# Shaping a minibinder for the copper protein CopC

The surface this binder covers on CopC, a periplasmic copper homeostasis protein from Sphingomonadales, combines an exposed strand edge, a methionine-rich hydrophobic patch and a loop carrying two neighboring arginines.

Target sequence: MKPFRYFAATTAVFGLAFALPAQAHPRLVSSSPVTAANAINVRIITLNFNESILPQMSGLEIIMTGIPGMAGHHPSMKVTGIKVAASADRKSLTARLPRRLSAGTYDVSWHAVGSDTHRVTGKVSFTAR

Starting minibinder, 83 residues: DSVIAMEVKEVKAEKDGNTTKVKFEIKFEDKTITVRVTIKNGKVISYKADKSDGAILFKNGNRYMISLSVDDKDVYLFFEVEN

Structure prediction before any mutation:
Amino acid sequence: MKPFRYFAATTAVFGLAFALPAQAHPRLVSSSPVTAANAINVRIITLNFNESILPQMSGLEIIMTGIPGMAGHHPSMKVTGIKVAASADRKSLTARLPRRLSAGTYDVSWHAVGSDTHRVTGKVSFTAR
Amino acid sequence: DSVIAMEVKEVKAEKDGNTTKVKFEIKFEDKTITVRVTIKNGKVISYKADKSDGAILFKNGNRYMISLSVDDKDVYLFFEVEN
């Protein structure tokens, strides 16, 4: 699979050219939970990328953004105690929790560095039950 | 799958130098759950919950939350560590 994306940066007049990412940049292909999921018994979070990543320079954080029934009157809070590891082929990051995530809404903020040393970031959001 | 924010029934703290050991007693339904937290230099360094199916520690600055799984229900304990 080879993401082919080239832009015609049309310098119309004095147009600002937005640099397109190189094809060697990692991209999130899929996740478990998927974004916007209502997931039950989440103990493992997996991010799958289109290419190998450098595990030492890649990672994720899990942030609880809300607790059902608490009307959003608490700050977002980082989950601690997660274990993050890369798959053997280095195309996935897996976060393992000591128990199922508590009910709530969560953002998984991730970053990945490809072999060409470019860094990309993204976010997966889901509801845990 | 109910979510419950519970109030603490009792808090006891003992300081020894830069280390503070805090005991929270939480009453939830017909159970009393003890959560013990060790704080050193203003940071939580360990925690333990009795009579629960496990605990997760959440953090934002000096504010903390421990969530407990008790009989498949989530119990949330919020506390803040003074600087």
């Amino acid at each position: 699979m080879k993401p082919f994306r080239y832009f015609a940066a049309t310098t119309a007049v004095f147009g600002l050219a937005f640099a397109l990412p190189a094809q060697a940049h990692p991209r999130l292909v899929s996740s478990s939970p998927v974004t916007a999921a209502n997931a039950i018994n989440v103990r493992i979070i997996t991010l799958n990328f289109n290419e190998s990543i450098l595990p030492q320079m890649s990672g994720l954080e899990i942030i609880m953004t809300g607790i059902p029934g608490m009307a959003g009157h608490h700050p977002s809070m980082k989950v601690t105690g997660i274990k993050v590891a890369a798959s053997a082929d280095r195309k996935s990051l897996t976060a393992r929790l000591p128990r199922r995530l508590s009910a709530g809404t969560y953002d998984v903020s991730w970053h990945a560095v490809g072999s060409d040393t470019h860094r990309v970031t993204g976010k997966v959001s889901f509801t845990a039950r | 799958d109910s979510v419950i924010a519970m109030e603490v029934k009792e808090v006891k703290a003992e300081k020894d130098g830069n280390t503070t050991k805090v005991k929270f007693e939480i009453k939830f339904e017909d159970k009393t759950i003890t959560v013990r937290v060790t704080i050193k230099n203003g940071k939580v360094i360990s925690y333990k919950a009795d009579k629960s199916d496990g605990a997760i520690l959440f953090k934002n600055g000096n504010r903390y939350m421990i969530s407990l799984s008790v009989d498949d229900k989530d119990v949330y304990l919020f506390f803040e560590v003074e600087n």

All structures and outcomes here are computed rather than measured, so real binding may differ. Each round makes several replacements in the parent, the best design so far, which means their individual effects can only be inferred.

## Round 1: I56R+K59F+Y64K+D74P

Binder Ile56 rests against target Arg99 and Leu101, and binder Asp74 forms salt bridges with target Arg99 and Arg100. The binder's Lys59 pairs backbones with target Lys78, while its Tyr64 grazes target Met77. What happens to binding with these replacements?

Prediction: Binding decreases sharply.

The variant cannot be placed reliably on CopC. Adding positive charge near the target's arginines while removing their acidic partner is a plausible cause, and proline may also distort the binder's strand.

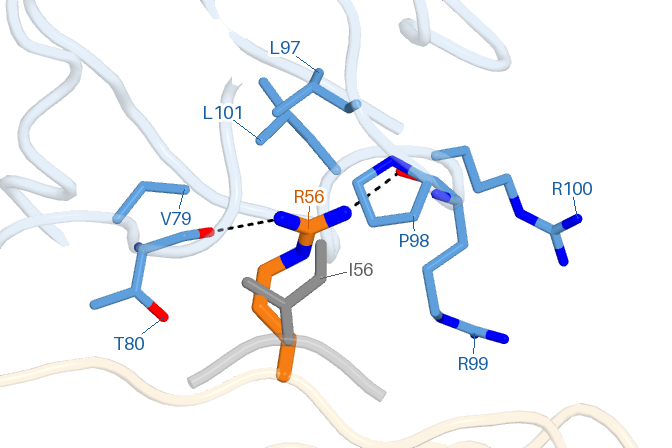
I56R near target Pro98, Arg99 and Leu101, with the old side chain gray, the new one orange and target residues blue. These views use one predicted model apiece and draw its polar contacts as dashes; only those that persist from model to model count as bonds in the text.

## Round 2: A55R+F58V+S67G+Y76E

Binder Phe58 covers target Met64, Met77 and Val79, and binder Tyr76 contacts target Ile67, Ser102 and Ala103. The binder's Ser67 hydrogen-bonds to target Arg99 and Ser102, and its Ala55 brushes that loop. Does this variant hold on more tightly?

Prediction: Seemingly not; its grip loosens greatly.

No dependable complex emerges. Losing two aromatic rings probably strips away much of the hydrophobic contact.

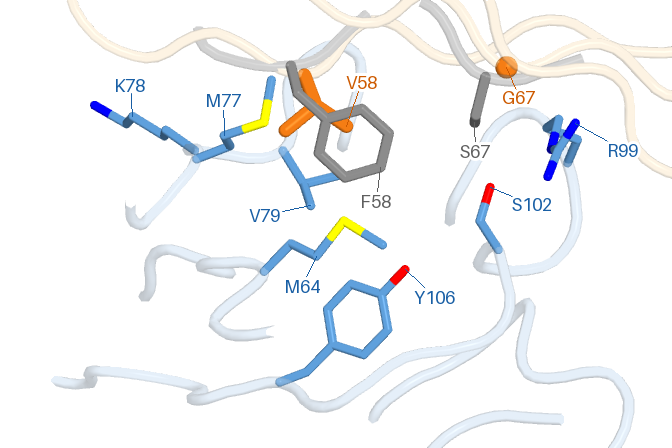
F58V and S67G with target Met64, Met77, Val79, Arg99 and Ser102.

## Round 3: V3I+K59W+N60Y+Y76V

Binder Val3 touches target Ile67 and Pro68. The binder's Lys59, Asn60 and Tyr76 hydrogen-bond to the target backbone at Lys78, Ser76 and Ala103, respectively. Would you call the result a stronger or weaker binder?

Prediction: Weaker.

Binder Ile3 keeps contact with target Ile67, and binder Trp59 leans on target Lys78. The binder's Tyr60 meets target Pro75 and Met77 but lacks the old hydrogen bond, and its Val76 makes no lasting contact. These losses seem to outweigh the gains.

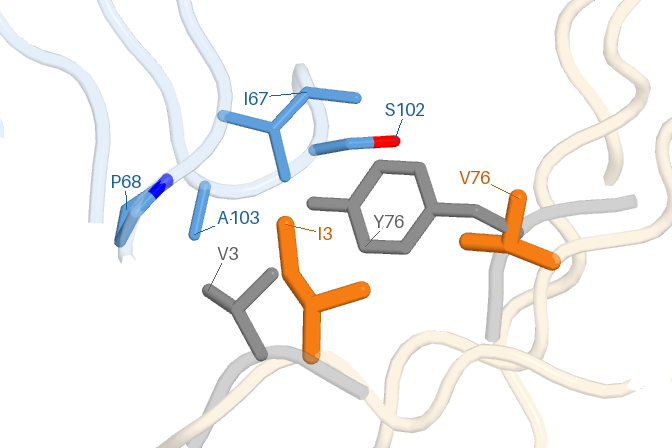
V3I and Y76V with target Ile67, Pro68, Ser102 and Ala103.

## Round 4: L57Y+N60L+S67G+K73A

Binder Leu57 pairs backbones with target Thr80. The binder's Asn60 bonds to target Ser76, its Ser67 bonds to target Arg99 and Ser102, and its Lys73 has no regular partner. Would you expect these replacements to help engagement?

Prediction: No, they should hinder it severely.

Binder Tyr57 and Gly67 keep their backbone bonds, and binder Leu60 lies against target Pro75 and Met77. The side-chain hydrogen bonds at positions 60 and 67 vanish, which, along with glycine's flexibility in a strand, may explain the drop.

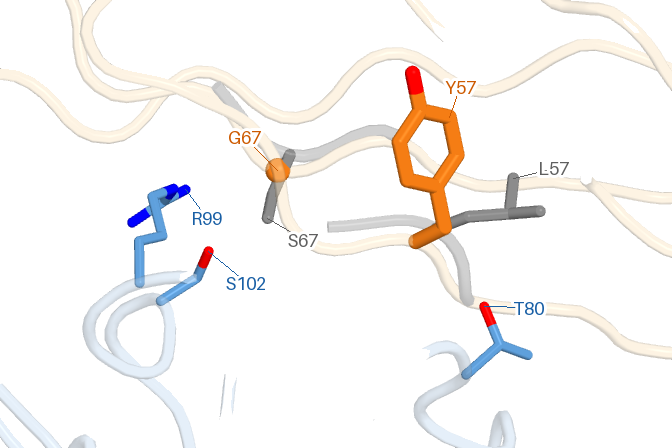
L57Y and S67G with target Thr80, Arg99 and Ser102.

## Round 5: A5T+L57K+D74G+F78I

Binder Ala5 touches target Met70, and binder Phe78 contacts target Ile67, Met70 and His74. The binder's Leu57 follows the target's strand edge, while its Asp74 engages both arginines. Is this set harmful or helpful?

Prediction: Very harmful, apparently.

The binder's position becomes too uncertain to read contacts. Losing the salt bridges and an aromatic ring together could account for that.

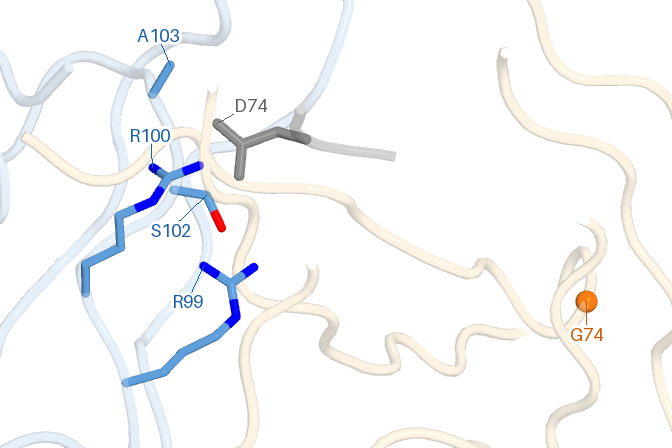
D74G, with the variant overlaid on the parent's pose, beside target Arg99, Arg100, Ser102 and Ala103.

## Round 6: V3L+S67Y+D72Y

Binder Val3 sits against target Ile67 and Pro68. The binder's Ser67 bonds to target Arg99 and Ser102, and its Asp72 skims target Arg100. What happens to binding if we go with this set?

Prediction: Binding gets weaker.

Binder Leu3 reaches target Gly69 and Met70, while binder Tyr72 finds no partner. The binder's Tyr67 trades hydrogen bonds for packing, and its unchanged Asp74 loses both salt bridges, suggesting that the ring crowds this polar cluster.

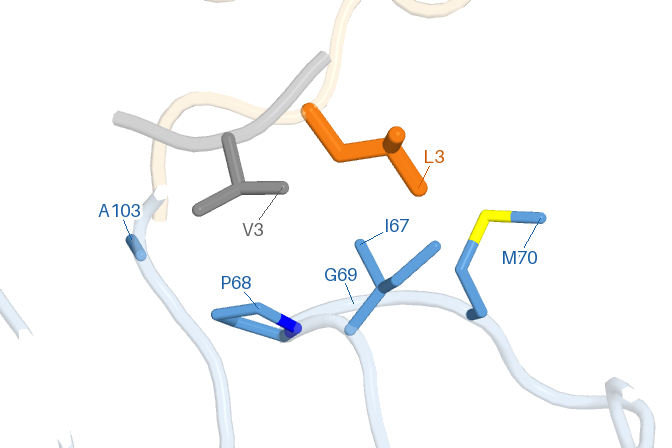
V3L with target Ile67, Pro68, Gly69 and Met70.

## Round 7: A55G+L57R+N60H+D74N

Binder Ala55 lightly touches target Pro98 and Arg99. The binder's Leu57 and Asn60 bond to target Thr80 and Ser76, respectively, and its Asp74 pairs with the arginines. How does binding respond?

Prediction: Binding decreases.

Binder Gly55, Arg57 and His60 preserve the old contacts, but binder Asn74 only brushes target Ser102 and Ala103. Asparagine has roughly aspartate's shape without its charge, so the missing salt bridges are a likely cause.

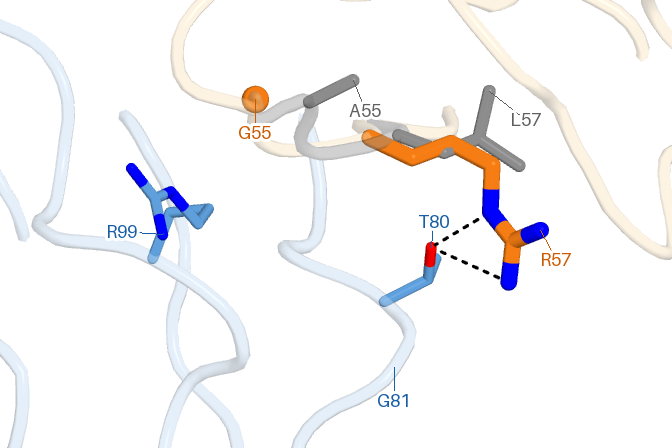
L57R and A55G with target Thr80, Gly81 and Arg99.

## Round 8: L57T+Y64L+S67D+S69G

Binder Leu57 bonds to target Thr80, and binder Ser67 to target Arg99 and Ser102. The binder's Tyr64 just reaches target Met77, as its Ser69 does the arginines. Does this variant grip CopC more tightly?

Prediction: Seemingly not; its hold is far looser.

There is no trustworthy arrangement to explain why. An acid near arginines looks attractive, but aspartate and glycine are both poor strand formers and may unsettle the binder's sheet.

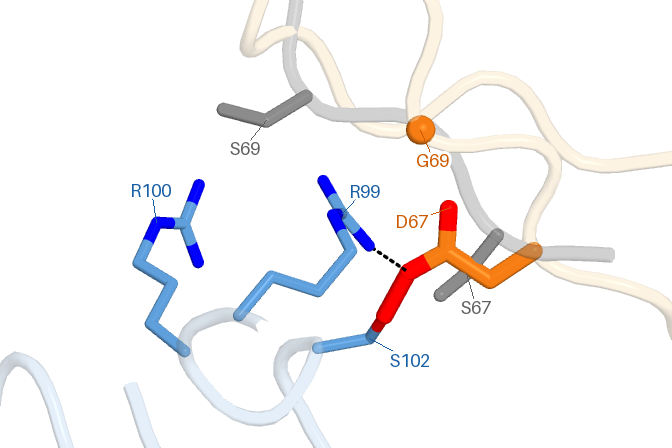
S67D and S69G with target Arg99, Arg100 and Ser102.

## Round 9: A55Y+L57H+L68D

Binder Ala55 and Leu68 make glancing contact with target Arg99, while binder Leu57 pairs with target Thr80. Is the result a stronger or weaker binder?

Prediction: Weaker.

The new residues make much the same contacts. Elsewhere, binder Ile56 shifts from target Leu101 toward Val79, Leu97 and Pro98, and binder Val3 leaves target Ile67. These shifts offer no clear explanation.

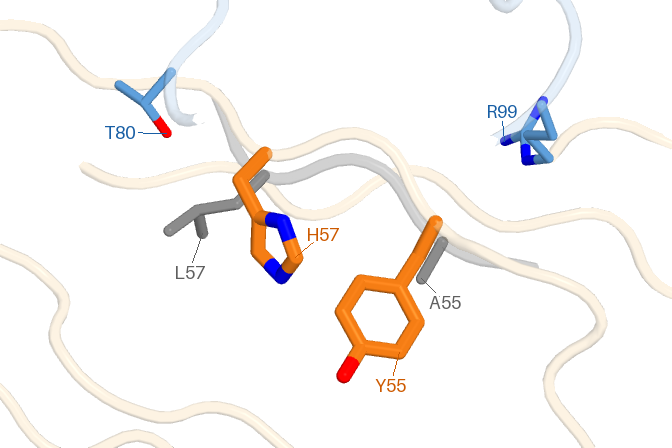
L57H and A55Y with target Thr80 and Arg99.

## Round 10: G54Y+F58Y+N60Q+F78Y

Binder Gly54 bonds to target Arg99, and binder Asn60 to target Ser76. The binder's Phe58 covers target Met64, Met77 and Val79, and its Phe78 meets target Ile67, Met70 and His74. Should these replacements help it engage?

Prediction: No, they should hinder engagement.

Binder Tyr54 adds packing against target Arg99, binder Tyr58 hydrogen-bonds to target Tyr106, and binder Gln60 keeps the old contacts. However, binder Tyr78 exchanges its packing for a hydrogen bond to target His74, perhaps the costliest change.

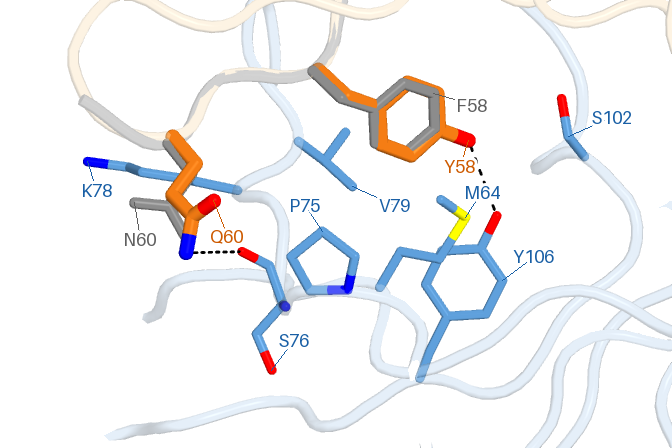
F58Y and N60Q with target Met64, Ser76, Val79 and Tyr106.

## Round 11: F58Y+K59E+V75I

Binder Phe58 occupies the hydrophobic patch, binder Lys59 pairs backbones with target Lys78, and binder Val75 makes no lasting target contact. Is this combination harmful or helpful?

Prediction: Helpful, apparently. All three replacements enter the new parent.

Binder Tyr58 again bonds to target Tyr106. Binder Glu59 keeps the backbone pairing and adds contact with target Thr80, although binder Asp74 loses its bridge to target Arg99. An acid plausibly suits the neighborhood of target Lys78 better than another lysine does.

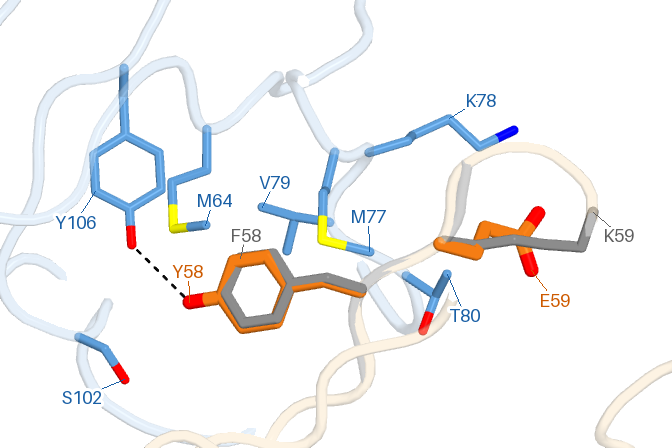
F58Y and K59E with target Met77, Lys78, Thr80 and Tyr106.

## Round 12: D53E+R63L+M65Q+Y76F

Binder Met65 nestles against target Met64 and Met77, and binder Tyr76 bonds to the backbone of target Ala103. The binder's Asp53 grazes target Arg99, and its Arg63 grazes target Pro75 and Met77. What happens to binding with this set?

Prediction: It gets weaker.

Binder Glu53 stays peripheral, while binder Leu63 and Phe76 gain packing. But Phe76 lacks tyrosine's hydrogen-bonding hydroxyl, and binder Gln65 leaves the methionines to bond with target His74. Either loss could be responsible.

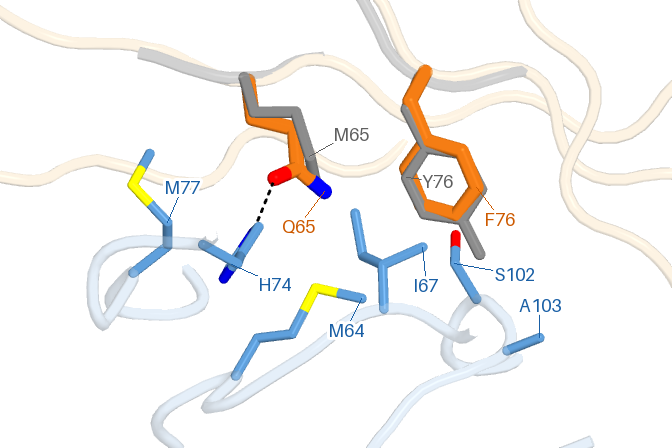
Y76F and M65Q with target Met64, His74, Met77 and Ala103.

## Round 13: I56K+Y64I+D74N+F78M

Binder Ile56 contacts target Arg99 and Leu101, and binder Asp74 bridges to target Arg100. The binder's Phe78 lies on target Ile67 and Met77, with its Tyr64 skimming the latter. What do these replacements do to binding?

Prediction: Binding decreases steeply.

No reliable placement is found. As in round 1, a positive charge arrives beside the target's arginines while an acid disappears, so repulsion is a reasonable suspect.

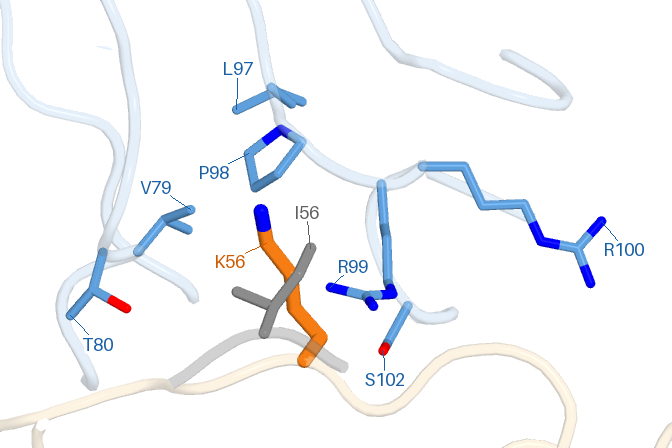
I56K with target Val79, Pro98, Arg99 and Arg100.

## Round 14: A5I+Y58F+L68F+S69T

Binder Ala5 touches target Met70, and binder Tyr58 bonds to target Tyr106. The binder's Leu68 and Ser69 only brush the arginine loop. Does this variant hold the target more tightly?

Prediction: Seemingly yes. It becomes the parent, with all four replacements.

Binder Thr69 hydrogen-bonds to target Arg99 and Arg100, while binder Ser67 releases Arg99. Binder Phe58 still touches target Tyr106, so the hydroxyl appears dispensable. With binder Ile5 and Phe68 making little contact, the gain may come from threonine's new bonds and its preference for strands.

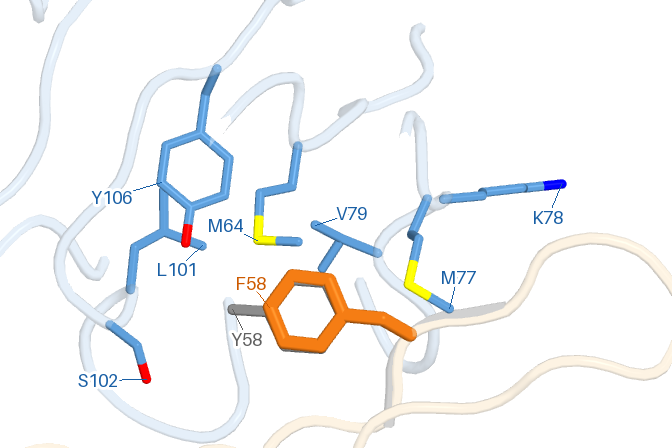
Y58F with target Met64, Met77, Val79 and Tyr106.

## Round 15: K31L+I56H+F58L+I66V

Binder Ile56 rests on target Pro98, Arg99 and Leu101, and binder Phe58 fills the hydrophobic patch. The binder's Lys31 and Ile66 have no consistent target contacts. Would you call this variant stronger or weaker?

Prediction: Neither; it is comparable to the parent, which stays.

Binder His56 hydrogen-bonds to the target backbone at Arg99 and Arg100. Binder Leu58 loses target Tyr106 but still covers Met64, Met77 and Val79. Gains and losses may cancel out.

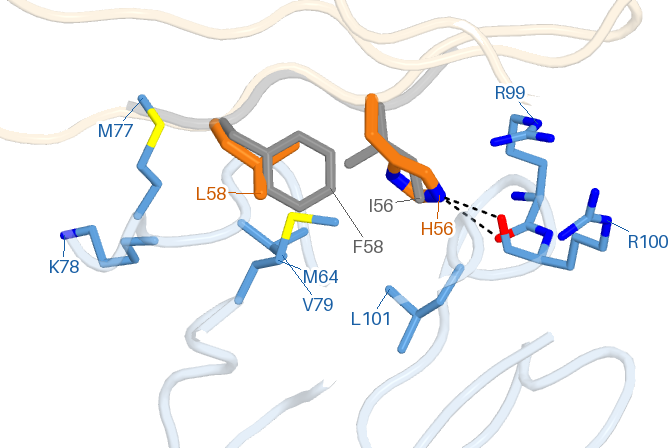
I56H and F58L with target Met64, Met77, Val79, Arg99 and Arg100.

## Round 16: D1E+I5Y+R63K+S67D

Binder Ser67 bonds to target Ser102, binder Arg63 skims target Met77, and binder Asp1 and Ile5 lack stable partners. Would you expect this set to help engagement?

Prediction: No, it should hinder it.

Binder Asp67 keeps the bond to target Ser102 and gains a salt bridge with target Arg99, while the other new residues make little or no contact. The contacts do not explain the decline, a reminder that an added salt bridge guarantees nothing.

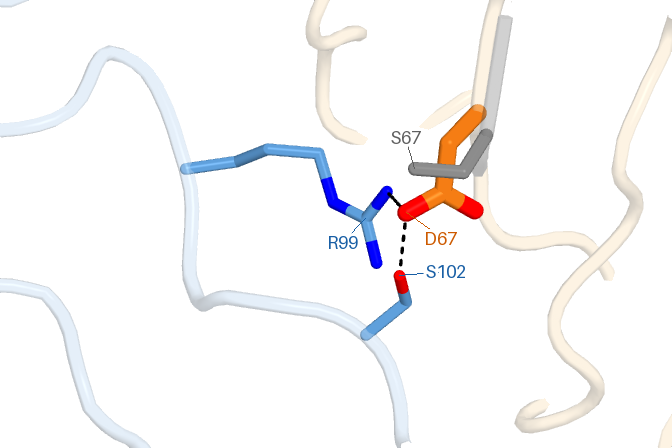
S67D with target Arg99 and Ser102.

## Round 17: M6D+E59K+F68L

Binder Glu59 pairs with target Lys78 and touches target Thr80. The binder's Phe68 grazes target Arg99 and Ser102, and its Met6 makes no lasting contact. Are these replacements harmful or helpful?

Prediction: Harmful, apparently.

Binder Lys59 keeps the backbone pairing but loses target Thr80, and it returns positive charge beside target Lys78, consistent with the reading of round 11. Binder Asp6 and Leu68 make little or no contact, though they could affect the fold.

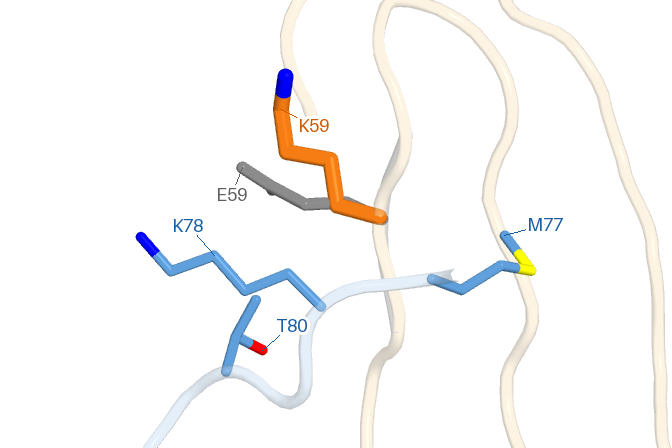
E59K with target Met77, Lys78 and Thr80.

## The resulting design

The best predicted binder comes from round 14. It differs from the start by A5I+K59E+L68F+S69T+V75I, with position 58 back at phenylalanine.

Final sequence: DSVIIMEVKEVKAEKDGNTTKVKFEIKFEDKTITVRVTIKNGKVISYKADKSDGAILFENGNRYMISFTVDDKDIYLFFEVEN

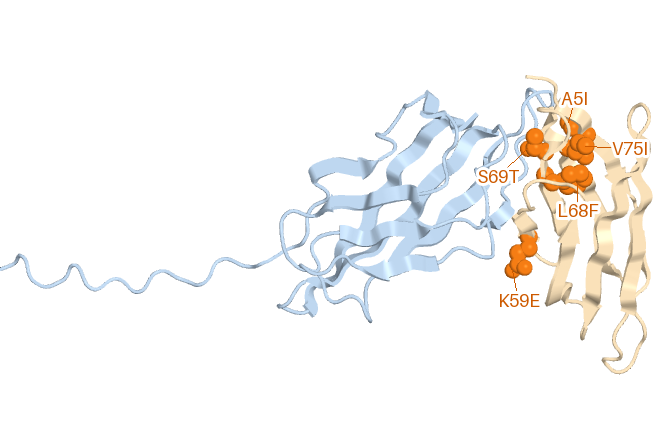
The whole final complex, with the target pale blue, the binder pale orange and side chains that differ from the start as orange spheres.

## What CopC wants from a binder

The predictions favor a binder strand that pairs with target Lys78 and Thr80 through the backbone of positions 59 and 57. Glutamate appears preferable to lysine at 59, alongside leucine at 57 and asparagine at 60.

Over the hydrophobic patch, they favor binder Phe58, Met65, Tyr76 and Phe78, with the tyrosine also bonding to target Ala103. Position 58 appears to accept tyrosine or leucine too.

At target Arg99 and Arg100, they favor acidic and small polar partners: binder Asp74, Ser67 and Thr69, with Asp53 also forming a salt bridge in the final model. Binder position 56 suits isoleucine, or possibly histidine.

Although no replacement is tested alone, the predictions argue against lysine or arginine at binder position 56, removing the charge at 74, replacing the serine at 67, and trading hydrophobic packing at 65 or 78 for a hydrogen bond.